Q: What surface does the binder cover on this target, a TfoX N-terminal domain-containing protein from Asticcacaulis?

A: The binder, an antibody Fv, lies across two helical stretches and their neighboring loops, a patch mixing acidic and hydrophobic side chains. Every structure and binding effect here is a computed prediction, with no measurement behind it.

Q: The target sequence is: MAYSDVTAMKVRDALGAVDISEKQMMGGLVFLINGNMTVSIKTLKTGVEQFMFRPGKDREDEALTIPGTRPMIHGGRRMTGFLFIDADDCDDVAFTQLLTMSRGFALLLPPK

The starting design is: VH: EVQLVESGGGLIQPGGSLRLSCVVSGFTVSDYFLSWIRQAPGKGLEWVSVILLGNSTKYADSVKGRFTISRDSSQNTLYLQMNSLRAEDTAVYYCARLAKEKMAWGQGTLVTVSS VL: DIQMTQSPSPLSASVGDRVTITCQASQDIRNRLNWYQQKPGKAPKLLIHDASSLAAGVPSRFSGSGSGTDFTFTISSLQPEDIATYYCQQTRSYSFTFGGGTKVEIK

Modelled complex:
């Protein structure tokens, strides 16, 4: 499992008083709101730190206009509603925008 | 149907002020990233400003300190307040809803800054 | 700000010709480049996003390629309705800089 403790603290602080759980999975740390994946952090084998955000299908097209974002493609298939951004590309503006979208989407989902 | 309609362009003297409006329909103005882009007569496109969620804003250096982007959710309208206008601000001003694939533009409004 | 240098400007070609327009960024923008078509008196229309991805409803004769600093836009067989000015735009940073444009005309 590889993720930055400093980055994890930043995500915890930004998610605030929302009912949050954390799971180590997918090689990193996943943050969930009411059991729904919201954001994850991972340090790749290359040393590159990466966020995955879940703005959801309806906001993905807009979220991908944020500089540095990339669509999530897994095994040649696009996973709609998800996107990646490297931490080096994710300044405070991008982080706040993507987290706001992802938190908002997770809160619309039924609890798991 | 997504639509954006600009208005408020016109003739103004240098040093004057003007507020452009962009009335949107088919979406809520506060829920999307919105931008102003301008085009001087016979010239290319120039990005002016963007407003993001939570009213976070960015401006081109050429307009920073003189122009203010804002929006009013009750009127579903995006604004560009233009102060200290100069001849080089003469352009057709477009508003746009930013999207990777489904970007939408208005038809523009002409601002002419001349004595 | 990232500068975008676009060439040629202008460009004359015959119907049926292959048209190529290039765009060069002042620094690495990965694939974060859009291409727009603008006809006189109209707002720009997005043709290509992320260097090579065709926007919905755009004819397949339009294509784009490149990454990093050097990008190419191609019309494989110029049609009369393709007479327009074409712009590149970087989306790697918030300055969202446009190229100077290439006016495509029929000979």
């Amino acid at each position: 499992m590889a993720y930055s403790d400093v980055t994890a603290m930043k995500v915890r602080d930004a998610l605030g008083a929302v009912d949050i759980s954390e799971k180590q999975m997918m090689g990193g740390l996943v943050f969930l709101i009411n059991g729904n994946m919201t954001v994850s952090i991972k340090t790749l084998k290359t040393g590159v730190e990466q966020f995955m955000f879940r703005p959801g299908k309806d906001r993905e097209d807009e979220a991908l206009t944020i500089p540095g974002t990339r669509p999530m493609i897994h095994g040649g298939r696009r996973m709609t509603g998800f996107l990646f951004i490297d931490a080096d590309d994710c300044d405070d503006v991008a982080f706040t925008q993507l987290l706001t979208m992802s938190r908002g989407f997770a809160l619309l989902l039924p609890p798991k | 149907e997504v639509q954006l309609v600009e208005s408020g362009g016109g003739l103004i003297q240098p040093g004057g002020s003007l507020r452009l409006s962009c009335v949107v329909s088919g979406f809520t103005v506060s829920d999307y990233f919105l931008s102003w882009i301008r085009q001087a007569p016979g010239k290319g496109l120039e990005w002016v400003s963007v407003i993001l969620l939570g009213n976070s804003t960015k401006y081109a250096d050429s307009v920073k300190g003189r122009f203010t982007i804002s929006r009013d959710s009750s009127q579903n309208t995006l604004y560009l307040q233009m102060n200290s206008l100069r001849a080089e601000d003469t352009a057709v001003y477009y508003c746009a809803r930013l999207a990777k694939e489904k970007m939408a533009w208005g038809q523009g409004t002409l601002v002419t800054v001349s004595s | 700000d990232i500068q975008m240098t676009q060439s040629p400007s202008p460009l004359s070609a015959s119907v049926g010709d292959r048209v190529t327009i290039t765009c060069q960024a002042s620094q690495d923008i990965r694939n974060r480049l859009n291409w727009y078509q603008q006809k006189p008196g109209k707002a720009p229309k997005l043709l290509i996003h992320d260097a090579s991805s065709l926007a919905a409803g755009v004819p397949s004769r339009f294509s784009g390629s490149g990454s990093g600093t050097d990008f190419t836009f191609t019309i494989s067989s110029l049609q009369p309705e393709d007479i327009a000015t074409y712009y590149c735009q970087q989306t790697r940073s918030y300055s969202f800089t446009f190229g100077g444009g290439t006016k495509v005309e029929i000979k």

How are residues labelled?

A: Numbering is sequential along each chain. Binder residues carry HC or LC, for heavy or light chain, and residues without a prefix are the target's. Each design is made from the current lead and compared with it, beginning with the starting design.

Q: What happens with HC D31E, LC S93G and LC Y94H?

A: The design ranks far lower. HC D31 has a backbone hydrogen bond with R59, while LC Y94 rests on P67 and LC S93 grazes it. The variant cannot be placed reliably on the target, so no one substitution can be blamed.

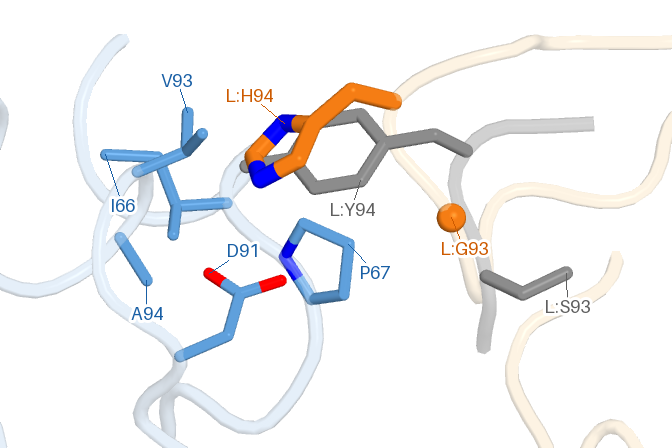
LC Y94H and LC S93G near P67, D91 and V93, with old side chains gray, new ones orange and target residues blue. The close-ups each come from a single predicted structure, whose polar contacts are dashed; only those that persist from model to model count as bonds in the text.

Q: And HC F33Y with LC R32K and LC Y94L?

A: Predicted binding is greatly reduced, and the binding mode becomes uncertain. HC F33 nestles against E62, I66, Q97 and M101, and LC R32 hydrogen-bonds to the backbone of L64, T65, I66 and T69. An added hydroxyl may fit poorly, and lysine has fewer hydrogen-bond donors than arginine, but neither effect is separated from replacing LC Y94 over P67.

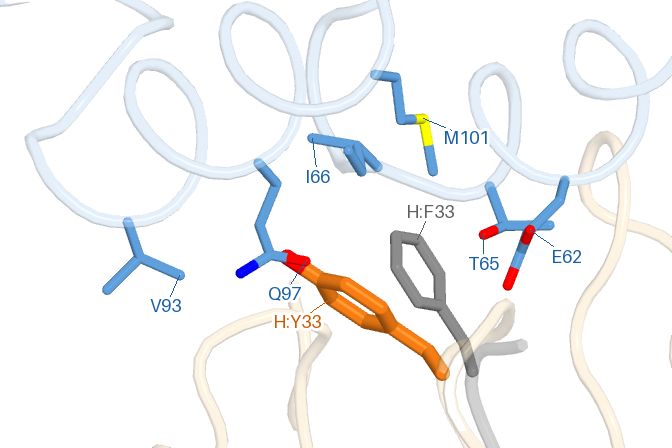
HC F33Y, laid onto the earlier design's pose, near E62, I66, Q97 and M101.

Q: How do HC L52F and HC L53Q fare?

A: They are predicted to be tolerated, ranking about level, and the current lead stays. In CDR-H2, HC F52 keeps contact with Q97 and adds V93. HC Q53 gives up leucine's packing against Q97 and M101, but keeps the backbone hydrogen bond with Q97 and gains a hydrogen bond to R59. Gains and losses may cancel.

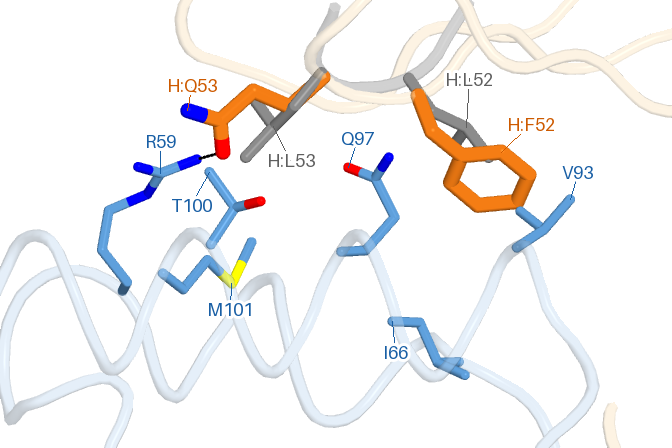
HC L53Q and HC L52F near R59, V93, Q97 and M101.

Q: What about LC R30P and LC Y94N?

A: The pair underperforms badly in silico. Proline forfeits the salt bridge from LC R30 in CDR-L1 to D89 and makes no lasting contact. LC N94 still touches P67, but HC K58 leaves V93 and HC K100 loses its hydrogen bond to the L64 backbone. Either substitution could be responsible.

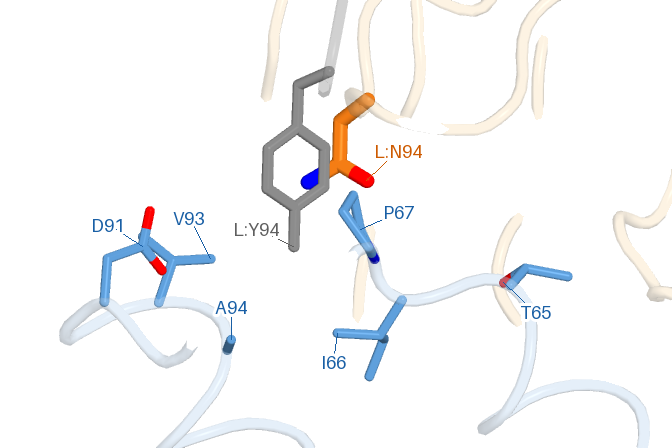
LC Y94N near I66, P67, V93 and A94.

Q: What does HC L53V do alone?

A: It is predicted to be severely damaging. The backbone hydrogen bond with Q97 survives, but packing against Q97 and M101 goes, and HC Y32 and HC F33 each lose a contact. Valine is probably too short to reach, and it lacks glutamine's compensating bond to R59. New salt bridges elsewhere do not rescue it.

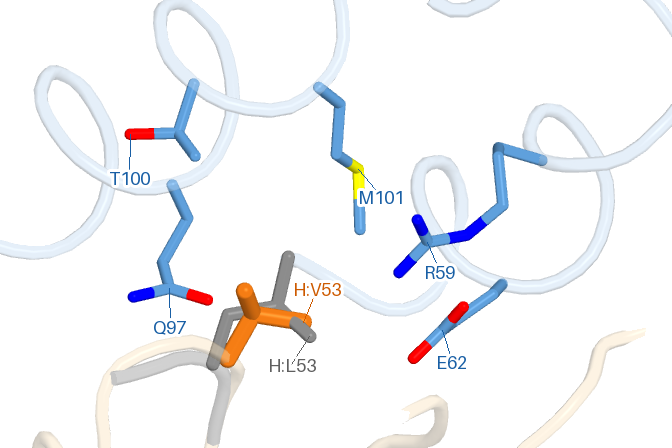
HC L53V near R59, Q97 and M101.

Q: And HC F33V?

A: This ranks far lower, with no dependable placement on the target. The phenylalanine in CDR-H1 spans E62, I66, Q97 and M101, tying both helical stretches together. Valine is hydrophobic too, but presumably too small to fill that space.

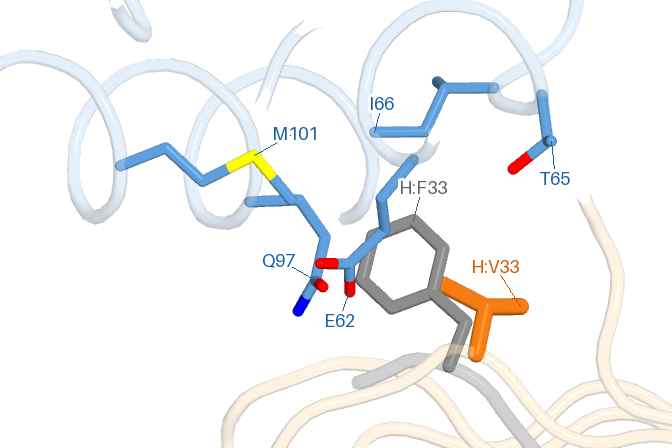
HC F33V near E62, I66, Q97 and M101.

Q: What comes of LC T91Y?

A: Predicted binding is reduced. Threonine and tyrosine alike only brush P67 from CDR-L3, while the hydrogen bond from HC K100 to the L64 backbone disappears. The ring may disturb neighboring loops, though the contacts offer no firm explanation.

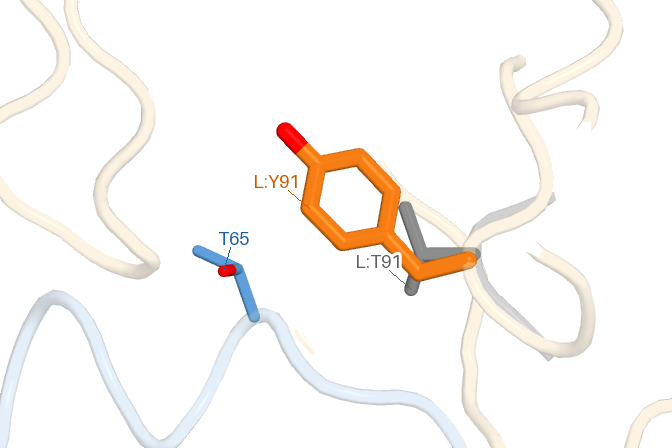
LC T91Y near T65.

Q: How about HC D31A, HC K102S and LC Y94E?

A: Together they are predicted to be highly damaging, leaving no trustworthy pose. The original residues contact R59, D61 and P67, respectively. The first two use backbone hydrogen bonds, which need not depend on the side chain. Glutamate near acidic D91 is a plausible liability, but its effect is not isolated.

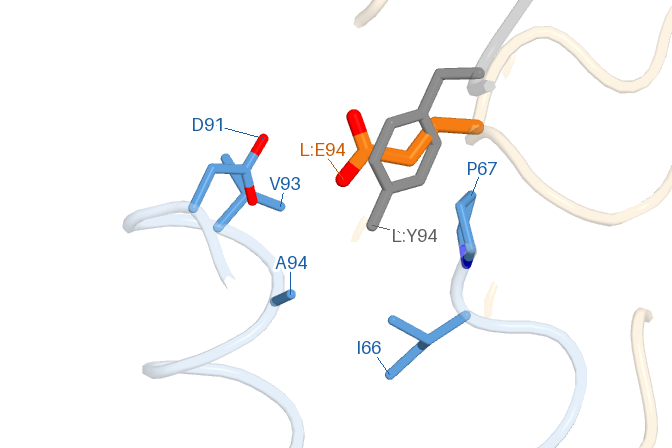
LC Y94E, laid onto the earlier design's pose, near P67, D91 and V93.

Q: What follows from HC S56I and HC L98V?

A: The design outperforms the current lead in silico and replaces it. HC S56 only skims V93 and Q97, whereas isoleucine packs against V93. In CDR-H3, HC V98 settles on T65, which leucine hardly reaches. LC Y94 also gains V93, although HC K100 loses its bond to L64. Closer nonpolar packing probably helps, with the credit shared.

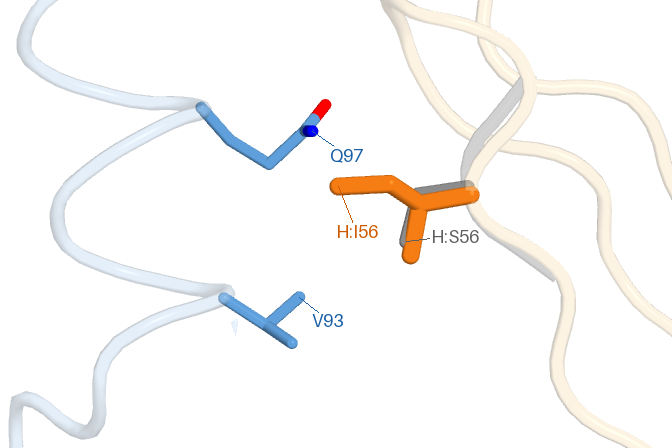
HC S56I near V93 and Q97.

Q: What about HC L53F, LC Y94E and LC F96W?

A: Predicted binding is sharply reduced. HC F53 keeps leucine's contacts and adds T100, while LC W96 loses phenylalanine's faint touch on T65. LC E94 abandons the packing on P67 and V93 and puts a negative charge beside D91. That repulsion is the likeliest cause, though all three change together.

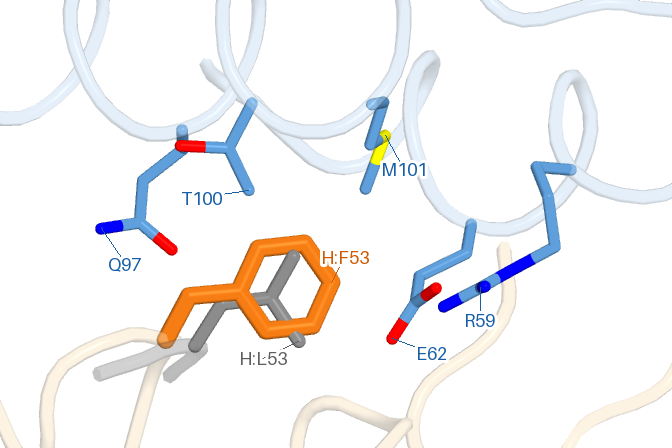
HC L53F near Q97, T100 and M101.

Q: And HC L53P with LC R92L?

A: The pair ranks much lower, and its position on the target is unresolved. Proline could distort the backbone that hydrogen-bonds with Q97, besides removing leucine's packing on Q97 and M101. Replacing LC R92 removes the charge behind a salt bridge to D89. Either loss might suffice.

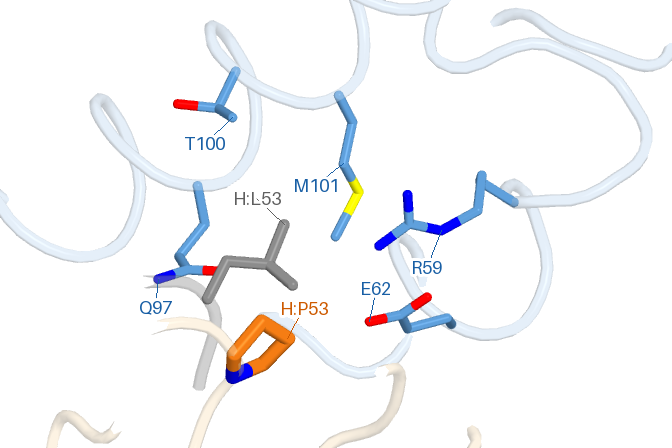
HC L53P near Q97 and M101.

Q: What does LC S93T do?

A: Predicted binding is essentially unchanged, so it is not carried forward. Both small hydroxyl-bearing residues sit at the fringe of P67. Elsewhere, HC L53 gains contact with T100 and HC E101 loses its salt bridge to R78.

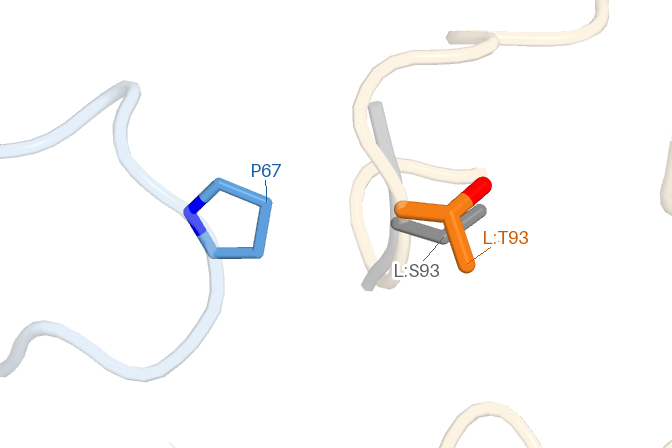
LC S93T near P67.

Q: And LC F96Q?

A: It is predicted to be advantageous and joins the current lead. Glutamine only grazes T65, as phenylalanine does in the preceding lead, so direct contacts do not explain the gain. LC Y94 acquires a hydrogen bond to the A94 backbone, HC L53 reaches T100, and the R78 salt bridge is lost. The slimmer side chain may let its neighbors settle better.

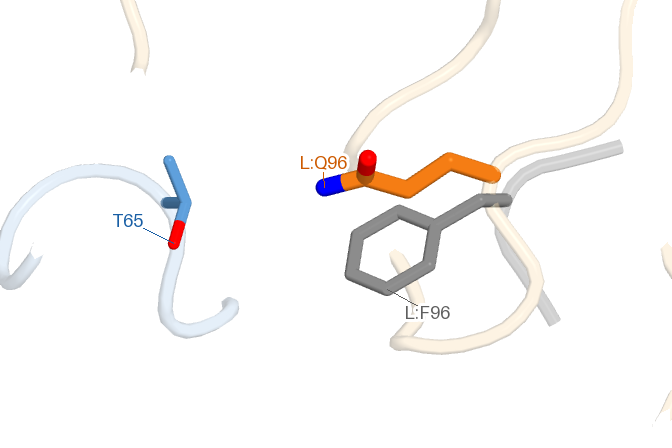
LC F96Q near T65.

Q: How do HC G54L, HC M103Q and LC Y94W fare?

A: This design ranks higher and becomes the current lead. LC W94 keeps P67 and V93, adds packing on I66 and A94, and trades tyrosine's hydrogen bond to A94 for one to D91. HC L54 lightly touches T96 and T100, where glycine makes no stable contact, and HC 103 has no steady contact as either residue. HC K58 regains V93, and HC K100 its bond to L64. Tryptophan's broad ring probably contributes most, but it is not tested alone.

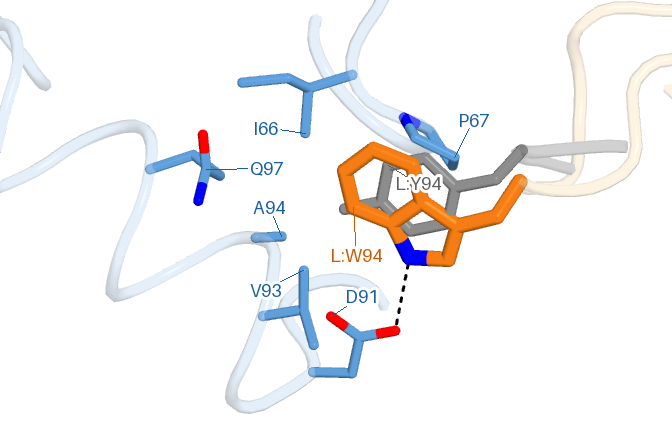
LC Y94W near I66, P67, D91, V93 and A94.

Q: What about HC L52R, HC I56T and HC V98I?

A: They underperform heavily in silico, with no credible pose, and are dropped. The original residues pack against Q97, V93 and T65, respectively. Arginine adds charge, threonine offers less nonpolar surface, and isoleucine adds bulk, so any of them could upset the fit.

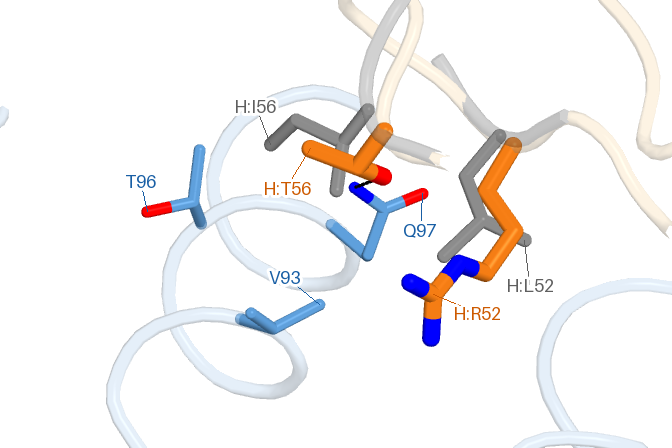
HC I56T and HC L52R near V93, T96 and Q97.

Q: Which design is best overall?

A: The one carrying HC G54L, HC S56I, HC L98V, HC M103Q, LC Y94W and LC F96Q. It ranks far higher than the start and has a confidently predicted interface.

Its sequence is: VH: EVQLVESGGGLIQPGGSLRLSCVVSGFTVSDYFLSWIRQAPGKGLEWVSVILLLNITKYADSVKGRFTISRDSSQNTLYLQMNSLRAEDTAVYYCARVAKEKQAWGQGTLVTVSS VL: DIQMTQSPSPLSASVGDRVTITCQASQDIRNRLNWYQQKPGKAPKLLIHDASSLAAGVPSRFSGSGSGTDFTFTISSLQPEDIATYYCQQTRSWSQTFGGGTKVEIK

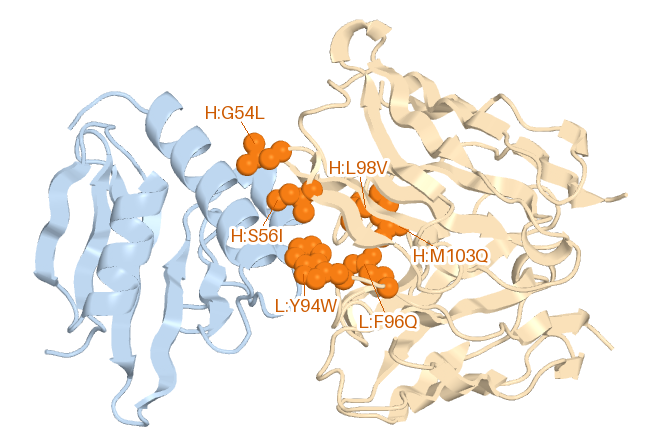
The whole final complex, with the target pale blue, the binder pale orange and side chains that differ from the start as orange spheres.

Q: What does this target want from a binder?

A: The predictions favor a well-filled hydrophobic center: phenylalanine at HC 33 against I66, Q97 and M101, and a side chain with leucine's reach at HC 53. Designs also rank higher with HC I56 on V93, HC V98 on T65, LC W94 across P67, V93 and A94, and glutamine at LC 96.

Around that center, the best design keeps LC R30 and LC R92 paired with D89, LC R32 bonded to the backbone from L64 to T69, and HC 100 to 102 making backbone hydrogen bonds with D61. These contacts look worth preserving, though none is tested alone.

The predictions disfavor valine at HC 33 or HC 53 and tyrosine at LC 91. On evidence from combined substitutions only, they also argue against an acid at LC 94 beside D91 and against removing the arginines that face D89.